Shaping an antibody Fv against malonic semialdehyde reductase

Our target is a bacterial malonic semialdehyde reductase: MLVVLCGDLSSWESQVKNIWREAAEPVQQFMLPAVDQYYRGKAQVQRDEVMRSSGLFAQTLMLAAKAQGYDSCPMDGFDFDAVGKIINKPEHYQIALMVAIGKGISQPLPTHW

Our starting antibody Fv is: VH: QVQLQQSGAELVKPGASVKLSCKASGYFFEYITIYWVKQRPGQGLEWIGEIPLGNGNTNFNEKFKSKATLTVDKSSSTAYMQLSSLTSEDSAVYYCTRYYYNSYWGQGTLVTVSA VL: DIQMTQSPASLSVSVGETVTITCRASENIGYSLAWYQQKQGKSPQLLVYASSNLADGVPSRFSGSGSGTQYSLKINSLQSEDFGSYYCQHLYDYPFTFGGGTKLEIK

A model of the two together, with the target as the first chain:
């Protein structure tokens, strides 16, 4: 099974108030402007966050698969544009990587790491 | 509570300069970016530029880059906009505002350029 | 620069009607779009941020939608206090331009 991991490049803006909704009002008054100043108008910073978050999610996914008796393999050496067309990716999403999940897909680890 | 208090109306002659102020009050305000917006009488809104109160690094609409200068005084939490070489096209209300989640707009400063 | 095309330029409608105002961006701006209301003689006030999120204190009869290049502000069951001017603004990349505005008149 192949899982294509995508992140929404706009989520820093569309979700920020929701993310901080339970913080005390002084914390929100500090964090909302700070987040805005960090991301707004900065395409590379936005992309870096999507890639970072997708990597963290991918690790969690692979650990969960192993816990259920499956092997998994992360992949990023594919044609991102071709895969984007196949899955009909929305323009504001960024493909980060794919994870293959199944039995017998693991590779032997080196004996000296 | 957060407030933006702008300086009073200005009546100036063509070719002069004017310096408008926008004083921010409230907690954590030194981490806020102040935007400036122009509105000519009976017209729409134009974004002029922005200045973060904390570091002073500005971004401008190219249209206003030679017209407006943005500065801050961190100790007083005050942003300034200086308009130079004034013409009748610069007669407008000028607003300061902050970014949009907890959007507060100053009350506006009327600038009238009259021969 | 990203251009914001707002329509209609003006509307004359009755209390209780539903109004839709549209804004089109010349480039993809994702969800980075805000809506403002400006009553006569007052400063603008935020209605909607990030395309569809209501600002605090905004009545639920207001709603925003859209992504990419097409956006709408909808006002259900128009009230007499809703007349004034409405503006969209993108906040995707510098400069953060406004739409031309929509004047909403109550008839």
């Amino acid at each position: 099974m192949l899982v294509v991991l995508c992140g929404d490049l706009s989520s820093w803006e569309s979700q920020v108030k929701n993310i901080w909704r339970e913080a005390a009002e002084p914390v929100q008054q500090f964090m909302l402007p700070a987040v805005d100043q960090y991301y707004r108008g900065k395409a590379q910073v936005q992309r870096d966050e999507v890639m970072r978050s997708s990597g963290l999610f991918a690790q969690t996914l692979m650990l969960a698969a192993k816990a259920q008796g499956y092997d998994s393999c992360p992949m990023d050496g594919f044609d991102f544009d071709a895969v984007g067309k196949i899955i009909n990716k929305p323009e504001h999403y960024q493909i980060a990587l794919m994870v293959a999940i199944g039995k017998g897909i693991s590779q032997p680890l080196p004996t000296h790491w | 509570q957060v407030q933006l208090q702008q300086s009073g109306a200005e009546l100036v002659k063509p070719g002069a300069s004017v310096k408008l102020s926008c004083k921010a009050s409230g907690y954590f305000f030194e981490y806020i970016t102040i935007y400036w917006v122009k509105q000519r009488p009976g017209q729409g809104l134009e974004w002029i530029g922005e200045i973060p109160l904390g570091n002073g690094n500005t971004n401008f609409n190219e249209k206003f880059k030679s017209k407006a200068t943005l500065t801050v005084d961190k100790s007083s939490s005050t942003a300034y906009m200086q308009l130079s070489s004034l013409t009748s096209e610069d007669s407008a209300v000028y607003y300061c505002t902050r970014y949009y989640y907890n959007s507060y707009w100053g009350q506006g400063t009327l600038v009238t350029v009259s021969a | 620069d990203i251009q914001m095309t707002q329509s209609p330029a003006s509307l004359s409608v009755s209390v209780g009607e539903t109004v839709t105002i549209t804004c089109r961006a010349s480039e993809n701006i994702g969800y980075s779009l805000a809506w403002y209301q400006q009553k006569q003689g007052k400063s603008p006030q935020l209605l909607v941020y990030a395309s569809s999120n209501l600002a605090d204190g905004v009545p639920s009869r207001f709603s925003g939608s859209g992504s990419g290049t097409q956006y709408s502000l909808k006002i259900n069951s128009l009230q007499s206090e809703d007349f004034g001017s409405y503006y969209c603004q993108h906040l995707y990349d510098y400069p953060f331009t406004f739409g031309g505005g929509t004047k909403l008149e109550i008839k």

The target site is largely helical, taking in W12 to K17, Q29 to Q37, A43 and Q46. Loops add L9, S10, R40 to K42, E91 and H92. Numbering runs sequentially along each chain, without an antibody scheme. Every structure and binding outcome here is a computational estimate, and none has been measured. Each step is compared with the parent sequence, the best design so far, beginning with an Fv that cannot be placed confidently on the target.

1. We begin with heavy-chain Y100→S, which scores about level with the parent sequence. The small serine in CDR-H3 only grazes target L32, and we have no reliable picture of what the tyrosine was doing. The replacement is not kept.

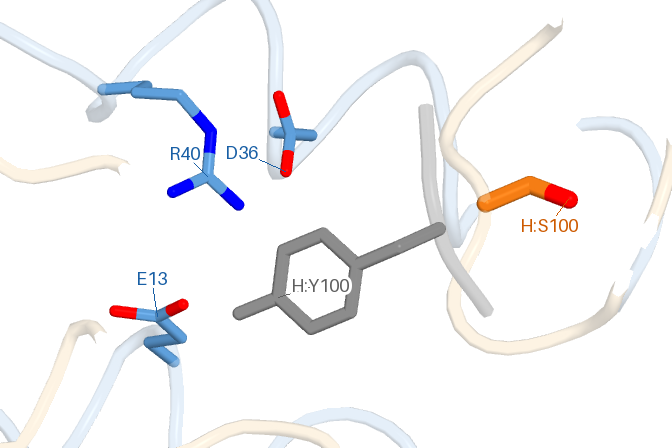
Heavy-chain Y100→S, with the old side chain in gray, the new one in orange, and target E13, D36 and R40 in blue. The close-ups each come from a single predicted structure, whose polar contacts are dashed; the text counts only contacts that most of the models share.

2. Heavy-chain Y100→H, with light-chain N53→L and D56→Y, is predicted to bind more weakly. CDR-H3 gets a smaller ring, while CDR-L2 becomes more hydrophobic and loses a charge. Neither design has a dependable placement, so contacts cannot explain the drop. The parent sequence stays.

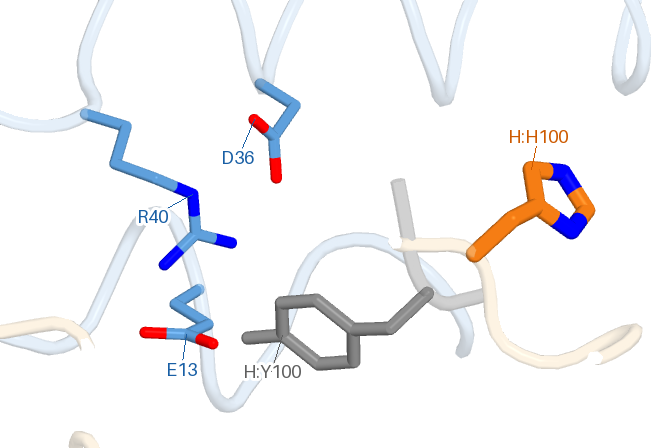
Heavy-chain Y100→H, shown with target E13, D36 and R40.

3. Heavy-chain Y27→L and N102→W, with light-chain L91→I, score below the parent sequence. These alter side-chain size or shape in CDR-H1, CDR-H3 and CDR-L3, but the complex is again too uncertain to interpret. All are dropped.

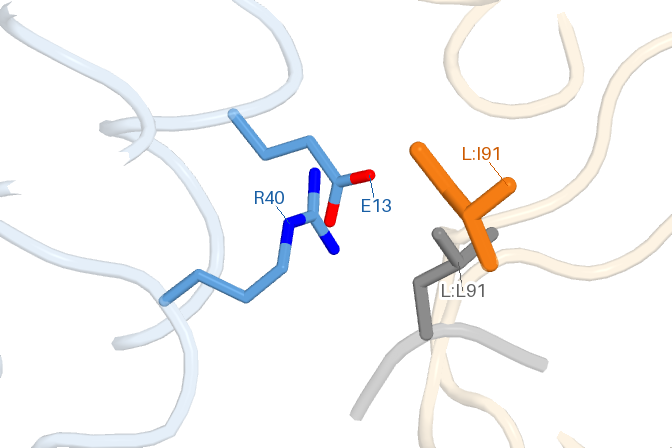
Light-chain L91→I, shown with target E13 and R40.

4. With heavy-chain Y31→W and light-chain S32→Q, the Fv is predicted to bind more tightly, and a definite arrangement emerges. In CDR-H1, the tryptophan lies against target F30, P33 and A34, while its backbone hydrogen-bonds to Q37. In CDR-L1, the glutamine hydrogen-bonds to target Q46. A broad ring plausibly suits that nonpolar helix face, and an amide on a longer arm reaches farther than serine. We cannot divide the credit, and both go forward.

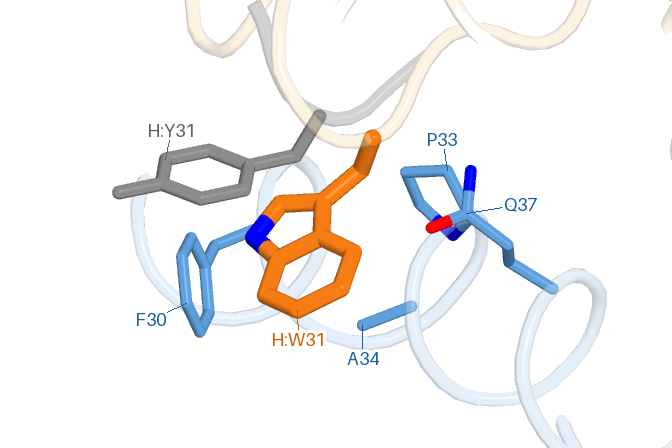
Heavy-chain Y31→W, shown with target F30, P33, A34 and Q37.

5. Heavy-chain P52→F leaves predicted binding about the same. The CDR-H2 proline merely brushes target Q37, whereas phenylalanine rests against it. Light-chain N28 and Y49 gain packing on target E91 and K17, respectively, but heavy-chain W31 loses target P33, and light-chain hydrogen bonds to target H92 and E91 disappear. Gains and losses may cancel, and proline stays.

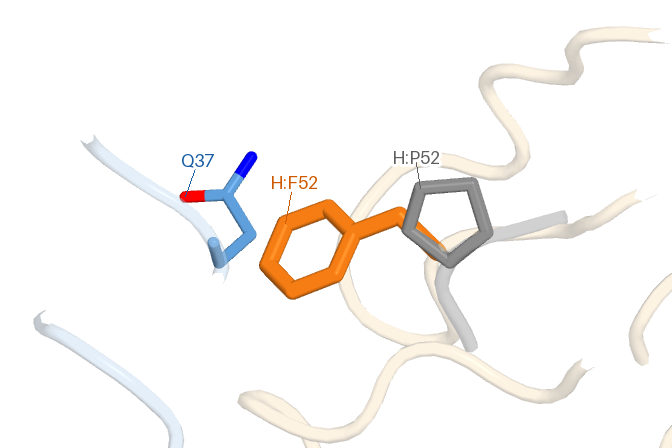
Heavy-chain P52→F, shown with target Q37.

6. Heavy-chain Y99→W and Y101→V together score alongside the parent sequence. In CDR-H3, position 99 still packs against target R40 but loses its hydrogen bond to E13. Valine at 101 meets target K17 and L32, as tyrosine does. That preserved packing may explain the tolerance. Both tyrosines remain.

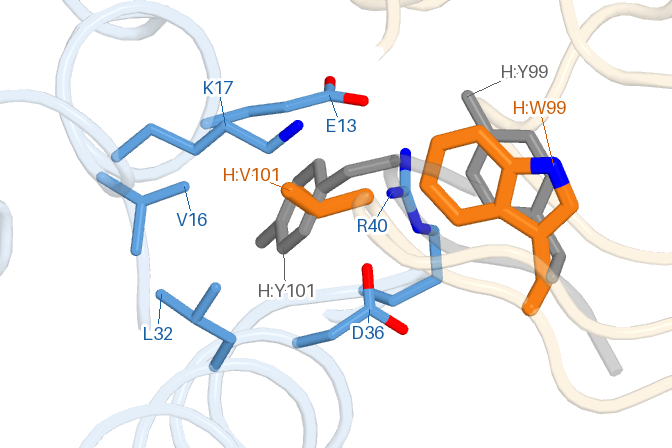
Heavy-chain Y99→W and Y101→V, shown with target E13, K17, L32 and R40.

7. Heavy-chain T33→S and Y100→S, with light-chain G30→R, score above the parent sequence. Heavy-chain S33 hydrogen-bonds to target Q37, which threonine hardly reaches, while S100 gives up most of tyrosine's packing on target L32, P33 and D36. Light-chain R30 lies against target L9, where glycine only skims S10. Nearby, heavy-chain Y27 and Y101 gain packing on target P26 and E13, and heavy-chain R98 hydrogen-bonds to target Q29, though heavy-chain W31 loses target P33. The loops may be settling differently, but no single replacement can claim the gain. All three are carried forward.

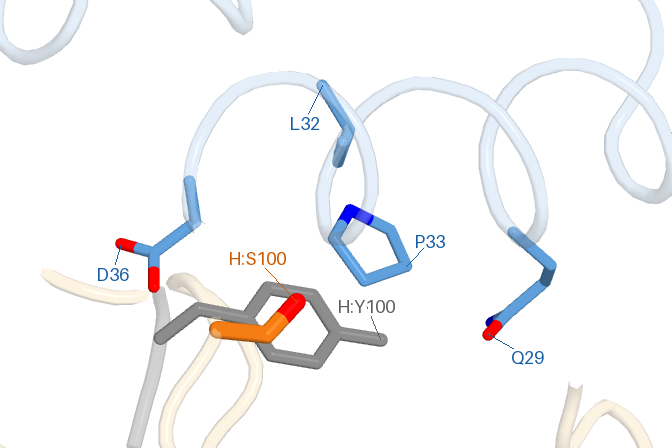
Heavy-chain Y100→S, shown with target Q29, L32, P33 and D36.

8. Light-chain Y31→L is predicted to bind more tightly. The CDR-L1 tyrosine packs against target H92 and hydrogen-bonds to it; leucine forgoes the bond but touches both S10 and H92. Light-chain N28 gains a hydrogen bond to the target E91 backbone, while heavy-chain R98 and Y101 lose bonds to target Q29 and D36. The smaller nonpolar side chain may simply fit these target loops better. Leucine joins the parent sequence.

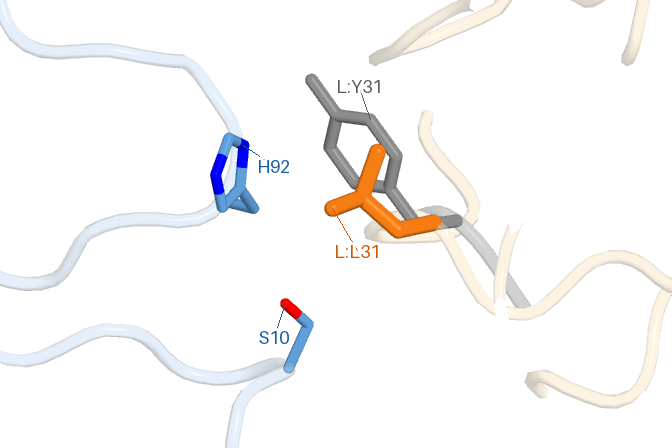
Light-chain Y31→L, shown with target S10 and H92.

9. Light-chain R30→Y makes little difference to predicted binding. Tyrosine preserves the packing against target L9 and adds H92, which suggests that a positive charge is not essential here. We keep arginine.

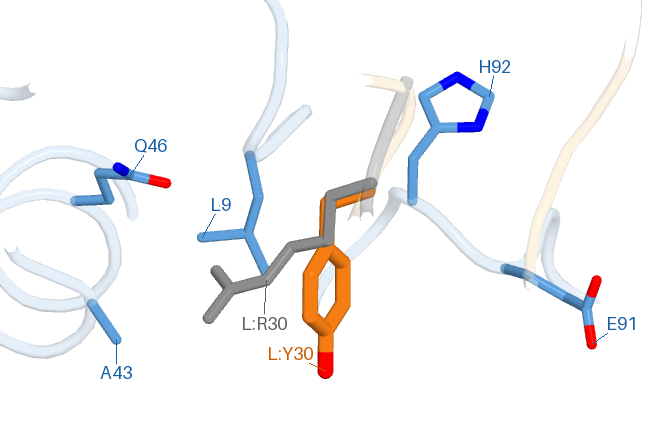
Light-chain R30→Y, shown with target L9, A43, Q46, E91 and H92.

10. Light-chain D56→S and L91→F give an Fv expected to bind more weakly. The CDR-L2 aspartate forms a salt bridge with target K17, whereas serine finds no lasting partner. In CDR-L3, phenylalanine still packs against target R40, but leucine's backbone hydrogen bond to it is lost. Either loss could matter, and a new bond from heavy-chain S100 to target D36 apparently does not compensate. Neither replacement is kept.

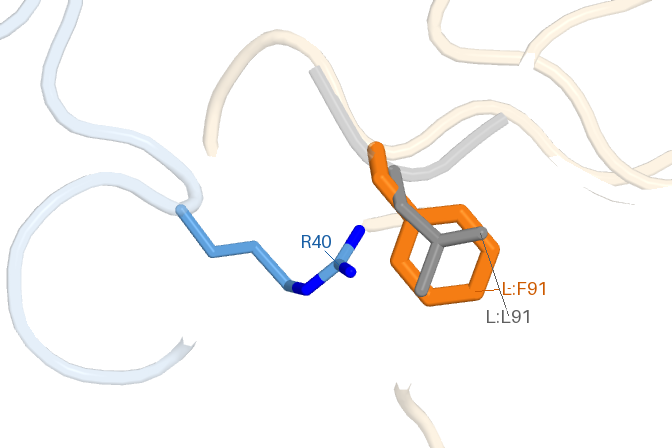
Light-chain L91→F, shown with target R40.

11. Heavy-chain Y101→F scores about even with the parent sequence. Tyrosine lies against target V16, K17 and L32 and hydrogen-bonds to the D36 backbone. Phenylalanine lacks the hydroxyl, but contacts target W12, E13, V16, L32 and D36, and bonds to K17 through its own backbone. Light-chain Q32 meanwhile loses target W12. Broader packing may offset the losses, and tyrosine stays.

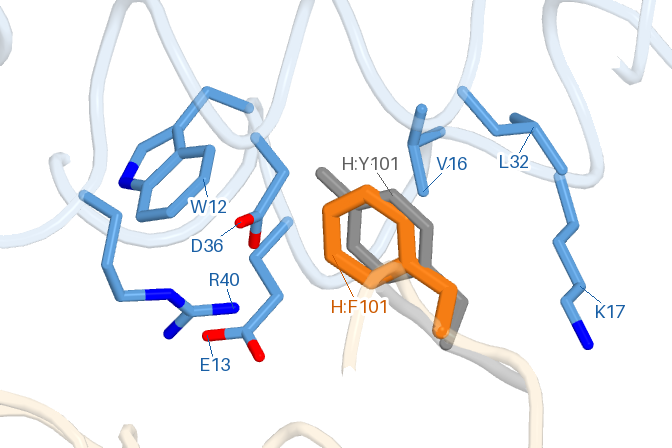
Heavy-chain Y101→F, shown with target W12, E13, V16, K17, L32 and D36.

12. With light-chain N53→Q, predicted binding is essentially unchanged. The longer amide in CDR-L2 trades a hydrogen bond to the target S14 backbone for packing on that residue, and light-chain F96 loses target G41. Either amide seems acceptable, and we retain asparagine.

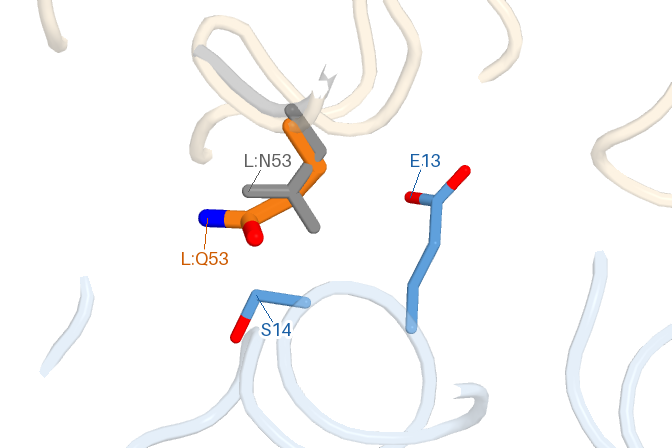
Light-chain N53→Q, shown with target E13 and S14.

13. Heavy-chain I32→Y scores above the parent sequence. Both side chains rest on target P33, so the listed partner alone does not explain it. Around them, heavy-chain W31 gains target Q29 and loses A34, while heavy-chain Y27 and F29 lose target Q29 and F30. Farther off, light-chain N28 gains packing on target E91, and light-chain R30 bonds to the target A43 backbone. Aromatic rings often sit well against proline, and this one may also shift the whole Fv. Tyrosine goes forward.

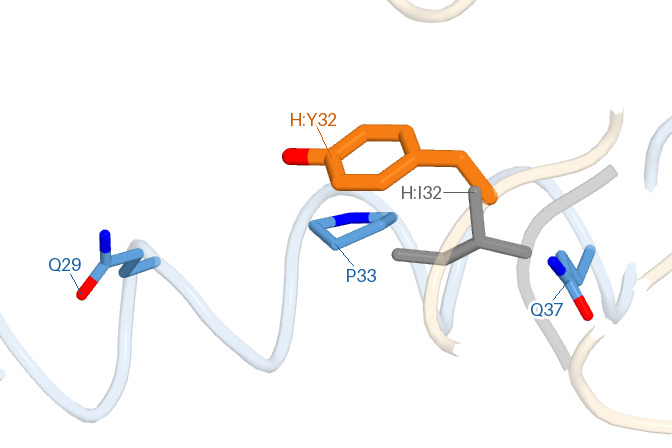
Heavy-chain I32→Y, shown with target Q29, P33 and Q37.

14. Light-chain N28→F, L91→F and Y92→F together score much like the parent sequence. They preserve packing on target E91, R40 and A43, respectively. The hydrogen bond to the E91 backbone goes, and heavy-chain S100 gains one to target D36. Tolerance of L91→F here hints that D56→S was the costly part of step 10, although the backgrounds differ. None is kept.

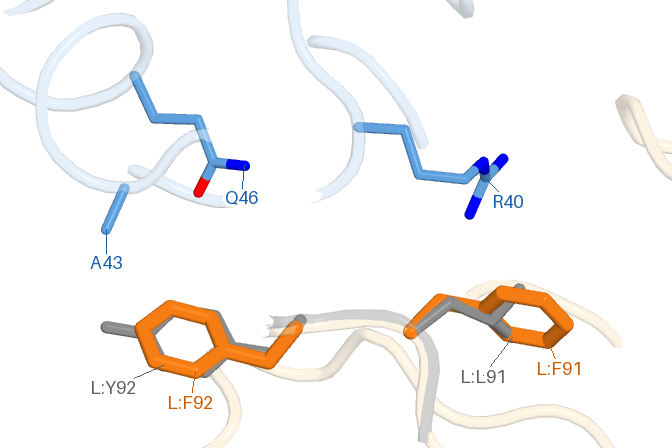
Light-chain L91→F and Y92→F, shown with target R40, A43 and Q46.

15. Heavy-chain F28→I and Y99→F are predicted to bind about as tightly as the parent sequence. Neither side chain at CDR-H1 position 28 holds a consistent target contact, and either ring at 99 lies against target R40, so that hydroxyl appears dispensable. Light-chain N28 loses its packing on target E91. The parent sequence stands.

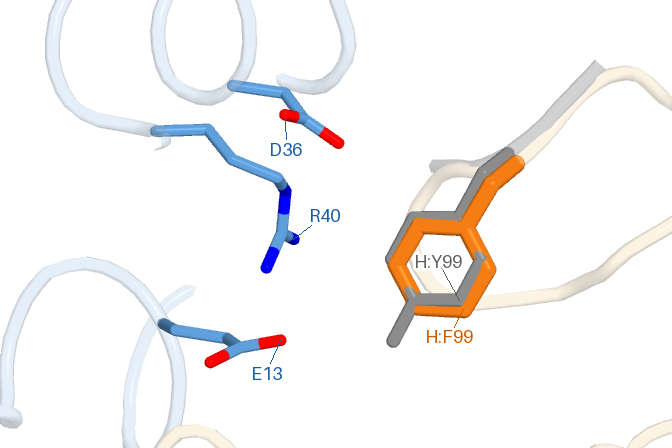
Heavy-chain Y99→F, shown with target E13, D36 and R40.

The best design overall is the one from step 13: VH: QVQLQQSGAELVKPGASVKLSCKASGYFFEWYSIYWVKQRPGQGLEWIGEIPLGNGNTNFNEKFKSKATLTVDKSSSTAYMQLSSLTSEDSAVYYCTRYSYNSYWGQGTLVTVSA VL: DIQMTQSPASLSVSVGETVTITCRASENIRLQLAWYQQKQGKSPQLLVYASSNLADGVPSRFSGSGSGTQYSLKINSLQSEDFGSYYCQHLYDYPFTFGGGTKLEIK

It carries heavy-chain Y31→W, I32→Y, T33→S and Y100→S, with light-chain G30→R, Y31→L and S32→Q. It scores far above the starting Fv, although confidence in its predicted interface is only moderate.

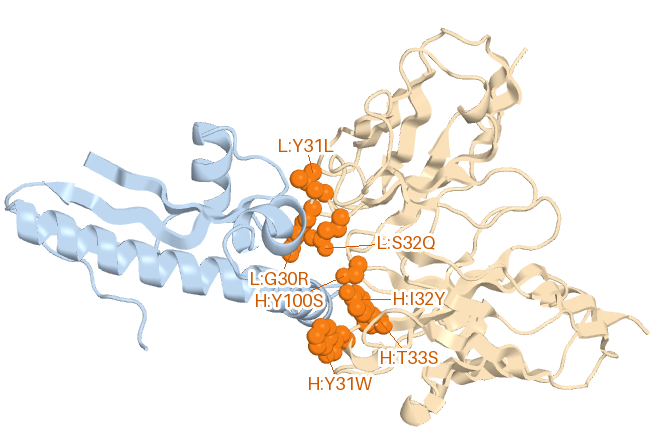
The final complex, with the target in pale blue, the binder in pale orange and the side chains that differ from the start as orange spheres.

So what does this target want? On the heavy chain, the predictions favor aromatic rings at 31 and 32, over the target helix bearing Q29, F30 and P33. Heavy-chain 99 meets target R40 and accepts each aromatic tried. Heavy-chain 101 packs around target V16 and L32, with phenylalanine, or valine in a paired replacement, doing about as well as tyrosine. Serines at heavy-chain 33 and 100 belong to a favored combination, but their separate value is unclear.

On the light chain, the predictions favor a sizeable side chain at 30 against target L9, leucine at 31 against S10 and H92, and glutamine at 32 reaching Q46. CDR-L3 positions 91, 92, 94 and 96 supply nonpolar and aromatic packing around target R40, G41 and A43. CDR-L2 meets target E13 and S14 and offers an aspartate at 56 to K17. Only light-chain Y31→L and heavy-chain I32→Y show predicted gains as lone replacements.

The predictions caution against removing light-chain D56, since both variants lacking it score lower, though each carries other changes. They also give no reason to add rings merely for extra contact: at heavy-chain 52 and light-chain 30, the added packing brings no predicted gain.